# Designing a minibinder against a DUF2147 domain-containing protein

The target is a DUF2147 domain-containing protein from Gammaproteobacteria.

Target sequence: MKYLISLALTLFPISSFAMVDEYQLEQLIGWTLLESKQIEGYITESGERSDDFEGCDFDMRVFFTDGTTVTCNSYGYQYAFMPKALIFGKSVNYKGKQFTLYKMLVQNQLYDIN

Starting binder: NNLTEEEYEQFIANQLQKSQSNEVVEYVDKYISEFTREDIKEVKRALDAYARSGGSPEAFEEFKRQVEEIRRRRQQ

Predicted complex (target, then binder):
Amino acid sequence: MKYLISLALTLFPISSFAMVDEYQLEQLIGWTLLESKQIEGYITESGERSDDFEGCDFDMRVFFTDGTTVTCNSYGYQYAFMPKALIFGKSVNYKGKQFTLYKMLVQNQLYDIN
Amino acid sequence: NNLTEEEYEQFIANQLQKSQSNEVVEYVDKYISEFTREDIKEVKRALDAYARSGGSPEAFEEFKRQVEEIRRRRQQ
């Protein structure tokens, strides 16, 4: 007598979260969350344009859906299509003049920007 | 070099983002007038590497050596 073992494929949803780890958050101590924007694309210094986000390179321009831009001041690779970016700011004094510093957080990557 | 005031201020802000002390920023500030815009990109990369190293005295000496190499190329 053959017994039939029905193997039920249990499809567990695999949820992938873009997570900011504690290390990235620690680097933001003393910084103020200023804005949330959506990245539309980037333009390299040589003028090469993309509608994806592939991280930062020095002097790359990242543009947002609201028509504003920022300039990268650090290097890092990631790939995302139209990801959300969180913009942080901090004021510092140098030689009697006040400067505003900016950082951009995209998923789990933190970039220095202008 | 021909940096505008805005470009200079953006450069200083960029260095302050990465530096753990004003000494490092002041070192680069001392020589910035000697650099081309391409040199400034190289300095930005060197400072980024310094910052990622944790900013040890040994890393600062390496940073200074890299800046001196750039300065020597401008003086040829």

Every structure and binding outcome here is a computational prediction, not a measurement.

## Helix 1 and the target's Asn73 and Phe99

Trial 1. Binder Gln17, in helix 1, hydrogen-bonds to the target's Asn73 and the backbone of Tyr102 and Ile113, and rests against Leu101 and Asp112. How does Q17M affect binding?

Prediction: Unfavourably. No reliable bound arrangement emerges, probably because methionine cannot reproduce the amide's hydrogen bonds. The starting design stays.

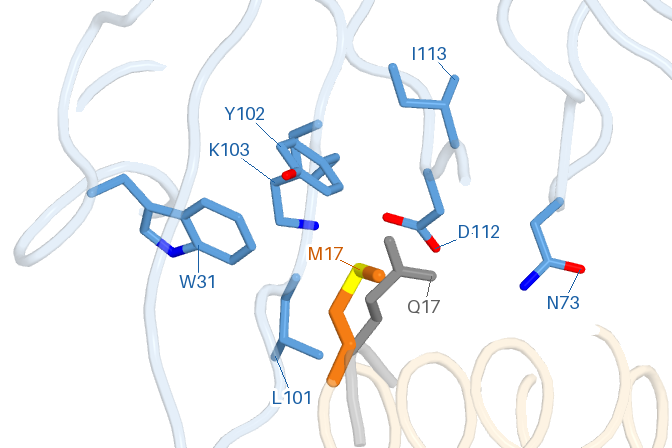
Q17M near target Asn73, Tyr102 and Ile113, with the old side chain gray, the new one orange and target residues blue. Here and below, any dashes link polar atoms that lie close in one sampled model; the discussion ignores those that don't recur across predictions.

Trial 2. Binder Glu9 forms a salt bridge with target Lys97 and touches Phe99, while binder Leu16 lies against target Tyr94, Phe99 and Leu101. Would E9Q with L16R strengthen the grip?

Prediction: No, it weakens greatly, and the binder's placement is uncertain. Pushing arginine's charge into a hydrophobic patch is the likelier cause, though neither replacement is tested alone. Both are dropped.

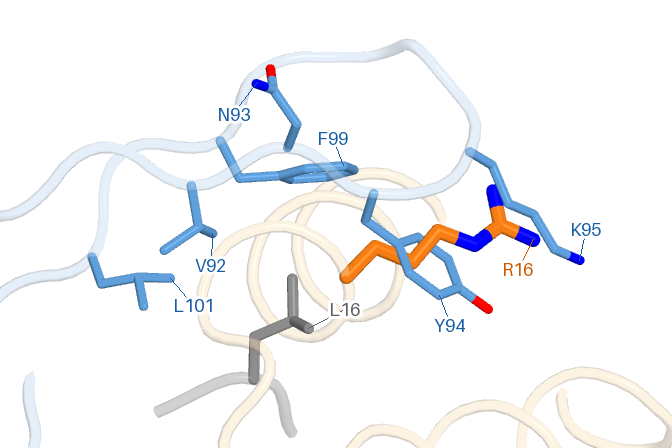
L16R, laid onto the earlier pose, near target Tyr94, Phe99 and Leu101.

Trial 3. Binder Lys18 pairs with target Asp112, leans on Asn73 and hydrogen-bonds to its backbone. Is K18Y bad news for binding?

Prediction: Yes, binding suffers, and no dependable pose is found. Tyrosine lacks the positive charge that seems to suit this acidic spot, so lysine stays.

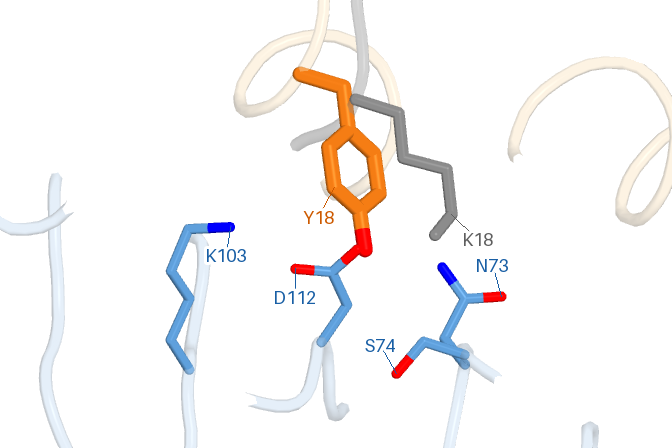
K18Y, laid onto the earlier pose, near target Asn73 and Asp112.

## The target's Tyr94 patch and acidic residues

Trial 4. Binder Asn22, in helix 2, only grazes target Tyr94. Binder Arg45, in helix 3, pairs with target Asp57 and lies against Phe58. What is the effect of N22L with R45E?

Prediction: Favourable, and both are carried forward. Leu22 settles against target Val92 and Tyr94, while Glu45 makes no lasting contact. The binder shifts, bringing its Ala13 onto target Phe99 and its Lys18 to target Asp59. Better hydrophobic packing is a plausible reason, but the replacements cannot be credited separately.

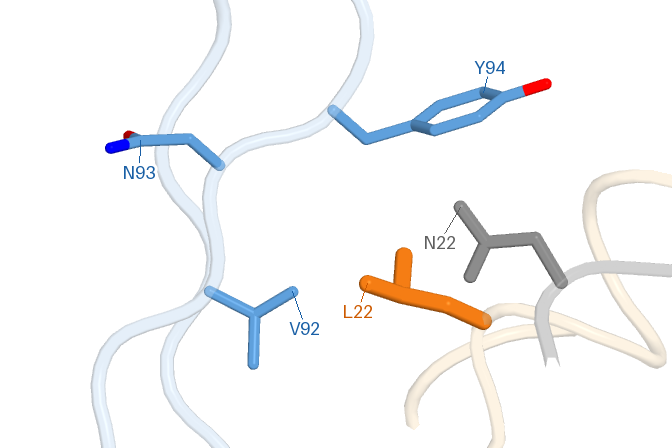
N22L beside target Val92 and Tyr94.

Trial 5. Binder Lys18 now pairs with target Asp59, and its backbone bonds to Asn73. Binder Gln20, in the next loop, touches target Leu101 and Asp112 and hydrogen-bonds to Lys103. Would K18E with Q20M tighten binding?

Prediction: No, binding falls sharply, with no trustworthy pose. Glu18 probably repels the target's aspartates, and methionine gives up the Gln20 amide; either may contribute. Neither is kept.

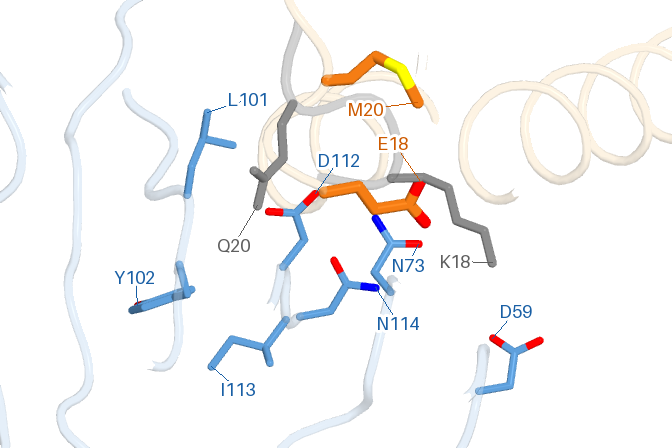
K18E and Q20M, laid onto the earlier pose, near target Asp59, Asn73, Leu101 and Asp112.

Trial 6. Binder Ala13 sits on target Phe99. Binder Arg52, in helix 3, lies against target Phe58 and pairs with Asp59. Do A13V and R52G spell trouble?

Prediction: Yes, binding declines, and both are dropped. Val13 reaches target Leu101 as well as Phe99, but Gly52 holds nothing. The binder shifts, and its Lys18 also loses target Asp59. Losing both salt bridges may outweigh the added packing, and glycine can destabilise a helix.

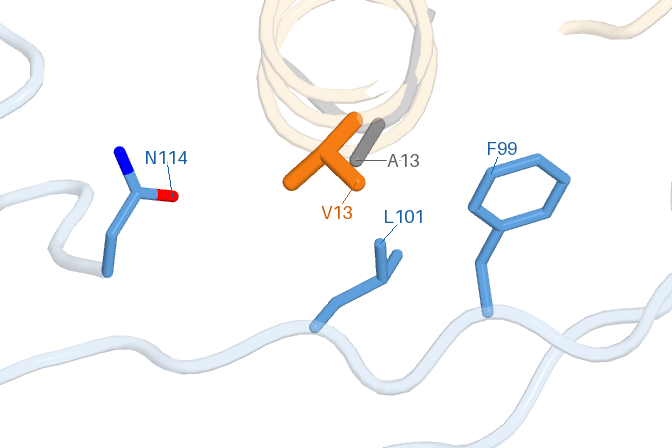
A13V near target Phe99 and Leu101, with the old binder laid onto the new pose.

Trial 7. Binder Gly55, in a loop, has no lasting contact with the target. How does G55R affect binding?

Prediction: Favourably, and Arg55 joins the best design so far. It forms a salt bridge with target Asp112 and hydrogen-bonds to the side chain and backbone of Asn73. Its reach and charge apparently more than offset the hydrogen bonds lost by binder Lys18 and Gln20.

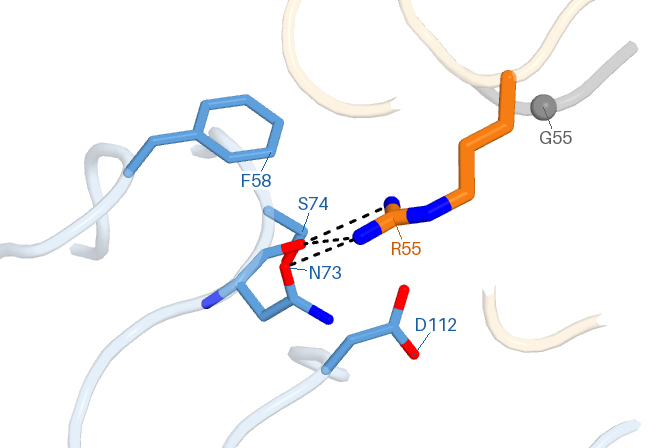
G55R near target Asn73 and Asp112.

Trial 8. Binder Lys18 still pairs with target Asp59. Would K18I strengthen the grip?

Prediction: No, it weakens, so lysine stays. Ile18 merely brushes target Asn73 and cannot form a salt bridge. As with tyrosine, the missing charge is the likely cost.

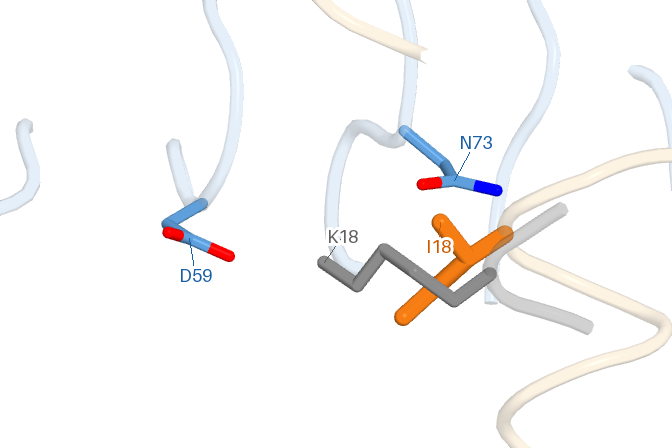
K18I near target Asp59 and Asn73.

## Around the target's Lys97 and Phe99

Trial 9. Binder Glu9 pairs with target Lys97, and binder Ala13 rests on target Phe99. Is E9L with A13N bad news?

Prediction: No, binding rises, and both are carried forward. Leu9 lies along target Lys97, which now pairs with binder Glu5. Asn13 keeps the contact with target Phe99, and binder Gln17 gains a hydrogen bond to the backbone of target Thr100. Leucine may suit lysine's hydrocarbon stem while Glu5 satisfies its charge, although neither replacement is isolated.

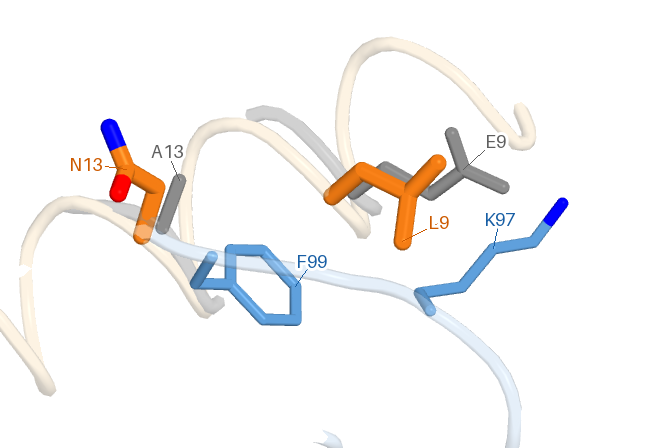
E9L and A13N beside target Lys97 and Phe99.

## Along the binder's helices

Trial 10. Binder Phe11 in helix 1 and Lys30 in helix 2 make no consistent target contact. What is the effect of F11L with K30D?

Prediction: Neutral, and neither is kept. The new residues also stay clear of the target. Binder Glu5 and Lys18 lose their salt bridges, and the contacts do not explain why this costs so little.

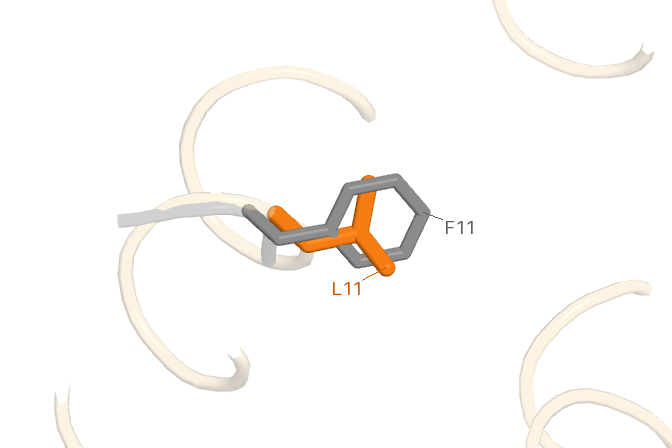
F11L, with no target residue close enough to draw.

Trial 11. Binder Arg37, in helix 3, does not engage the target. Would R37Q tighten binding?

Prediction: No, binding stays roughly where it was. Gln37 finds no partner either, so the charge here seems unimportant. Arg37 remains.

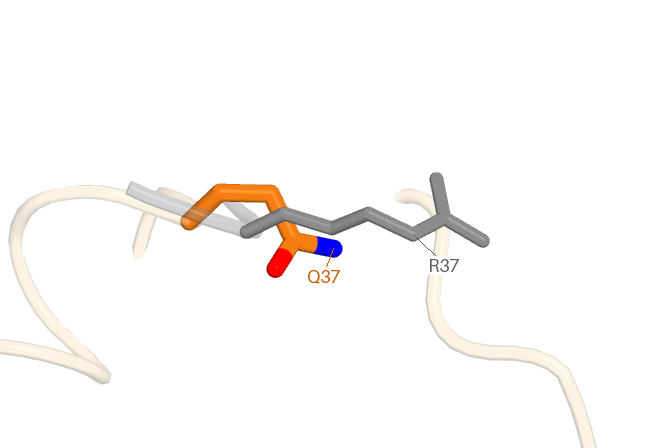
R37Q, with no target residue in range.

Trial 12. Binder Ala46, also in helix 3, lacks a stable target contact. Does A46L harm binding?

Prediction: No, it makes little difference and is not adopted. Leu46 gains no contact, so its extra hydrophobic surface presumably goes unused.

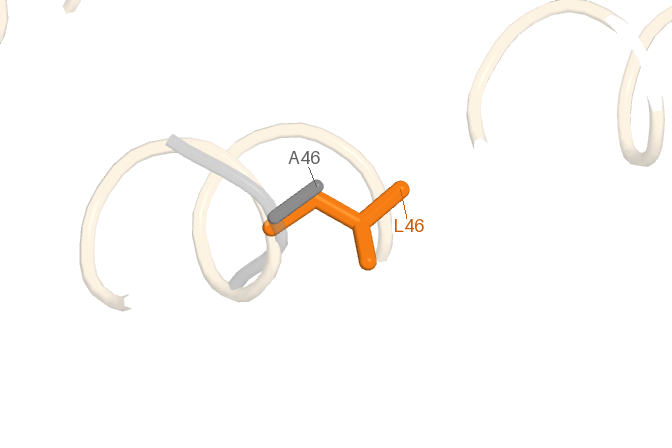
A46L, with no target residue near enough to show.

Trial 13. Binder Tyr31, in helix 2, has no regular partner on the target. How does Y31I affect binding?

Prediction: Binding is essentially unaltered, and Tyr31 stays. Ile31 is likewise off the interface, which suggests that binding does not need this ring.

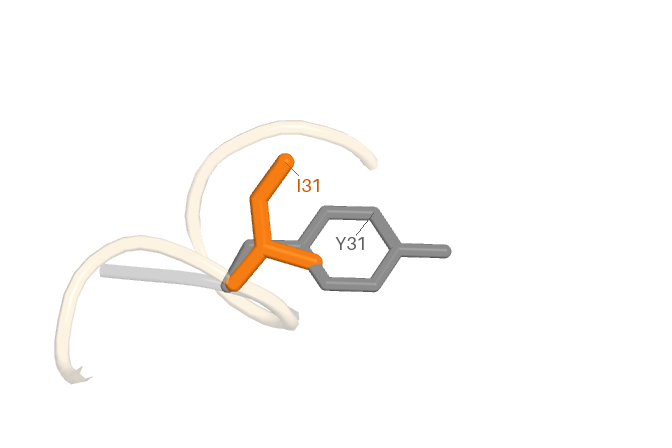
Y31I, with no target residue close enough to appear.

Trial 14. Binder Gln15 in helix 1 and Thr36 in a loop hold no lasting target contact. Would Q15M with T36D strengthen the grip?

Prediction: No, it is about the same, probably because neither new residue engages the target. Both are left out.

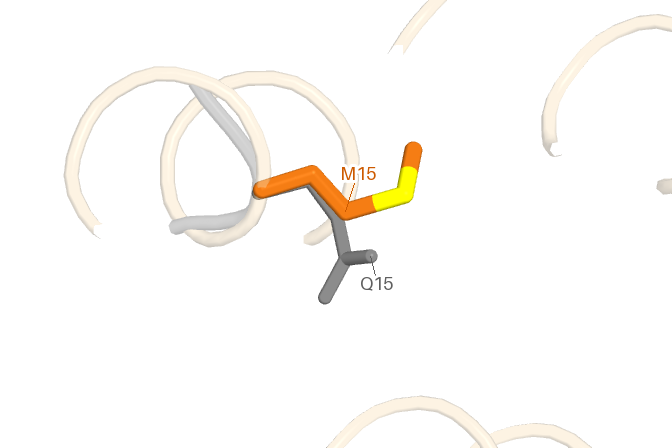
Q15M, with no target residue within drawing distance.

## Helix 1 and the target's Thr100 and Asp59

Trial 15. Binder Asn13 touches target Phe99, and binder Lys18 pairs with target Asp59. Is N13K with K18E bad news?

Prediction: Yes, binding suffers badly, and both are dropped. Lys13 keeps target Phe99 and bonds to the Thr100 backbone, but Glu18 only skims target Phe58, Asn73 and Asp112. The binder shifts, and its Gln17 loses its hydrogen bonds to target Asn73 and Thr100. Charge reversal at position 18 is the main suspect, given trial 5, though it is never tested alone.

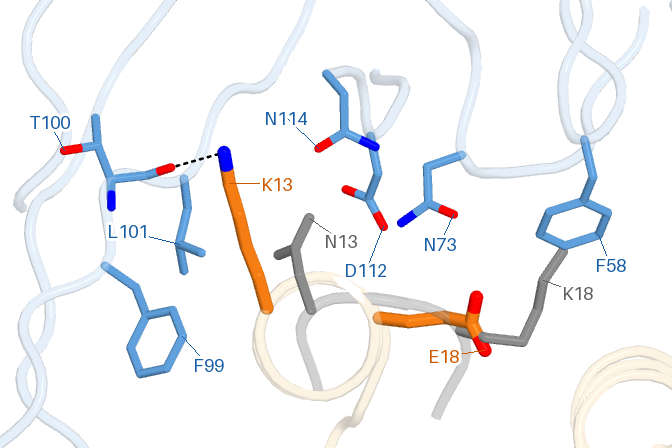
N13K and K18E near target Phe99, Thr100, Asn73 and Asp112, with the old binder laid onto the new pose.

Trial 16. Binder Tyr8 just brushes target Tyr94 and Lys95. Binder Gln17 hydrogen-bonds to the target's Thr100 backbone, touches Asn114, and bonds to Asn73 through its own backbone. What is the effect of Y8E with Q17L?

Prediction: Strongly unfavourable, so neither is kept. Glu8 has no steady partner, and Leu17 retains only the backbone bond to target Asn73. Binder Glu5 and Ile12 also lose target Lys97 and Phe99, respectively. Removing the amide probably hurts, as in trial 1, but Y8E may share the blame.

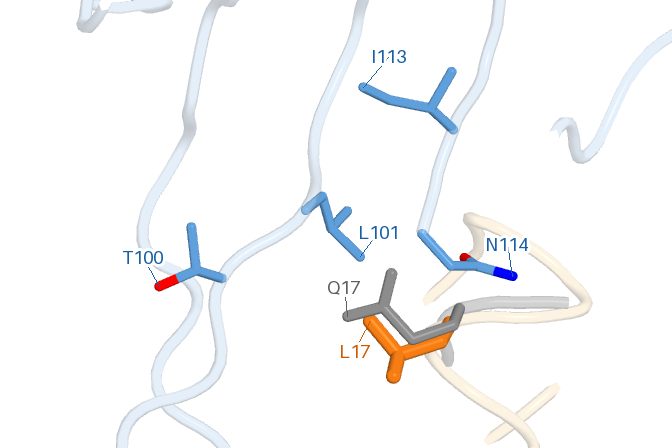
Q17L near target Thr100 and Asn114.

Trial 17. Binder Gln17 has those same contacts, and binder Leu22 lies against target Val92 and Tyr94. Would Q17N with L22W tighten binding?

Prediction: No, it weakens greatly, and both are dropped. Asn17 keeps target Asn73 and Asn114 but misses Thr100, while Trp22 touches the same residues as leucine. Binder Leu16 loses target Val92, and binder Arg55 loses a hydrogen bond to target Asn73. Asparagine may be too short, tryptophan too bulky, or both.

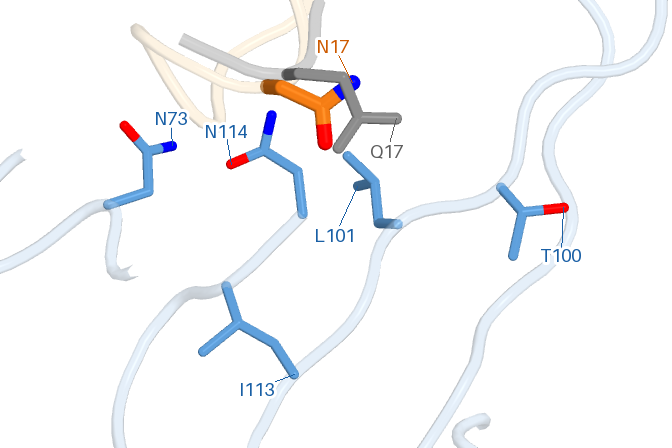
Q17N near target Asn73, Thr100 and Asn114.

## What the target wants from a binder

The best design overall comes from trial 9 and carries E9L, A13N, N22L, R45E and G55R. It is predicted to bind far better than the starting design, with a confidently modelled interface.

Final binder: NNLTEEEYLQFINNQLQKSQSLEVVEYVDKYISEFTREDIKEVKEALDAYARSGRSPEAFEEFKRQVEEIRRRRQQ

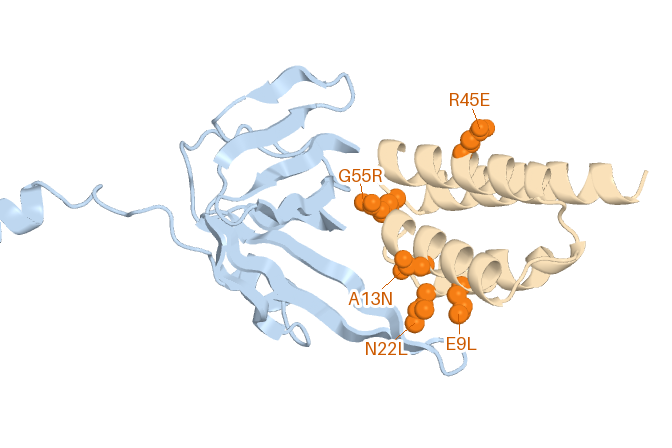
The final complex, with the target pale blue, the binder pale orange and side chains that differ from the start as orange spheres.

The predictions favor hydrophobic side chains over the target's Val92, Tyr94, Phe99 and Leu101, supplied by binder Ile12, Leu16, Leu22 and Val25. Around that patch, binder Asn13 touches target Phe99, binder Leu9 and Glu5 share target Lys97, and binder Asp29 engages target Tyr94 and Lys95.

They favor glutamine at binder position 17, apparently for an amide long enough to reach the target's backbone. They also favor positive charges facing the acidic region: binder Lys18 and Arg52 at target Asp59, and binder Arg55 at target Asp112 and Asn73.

The changes to avoid are replacing binder Gln17 or removing the positive charge at 18. Arginine at 16, tryptophan at 22 and glycine at 52 are also suspect, though each appears only alongside another replacement. Replacements that neither make nor remove a direct target contact leave predicted binding about the same.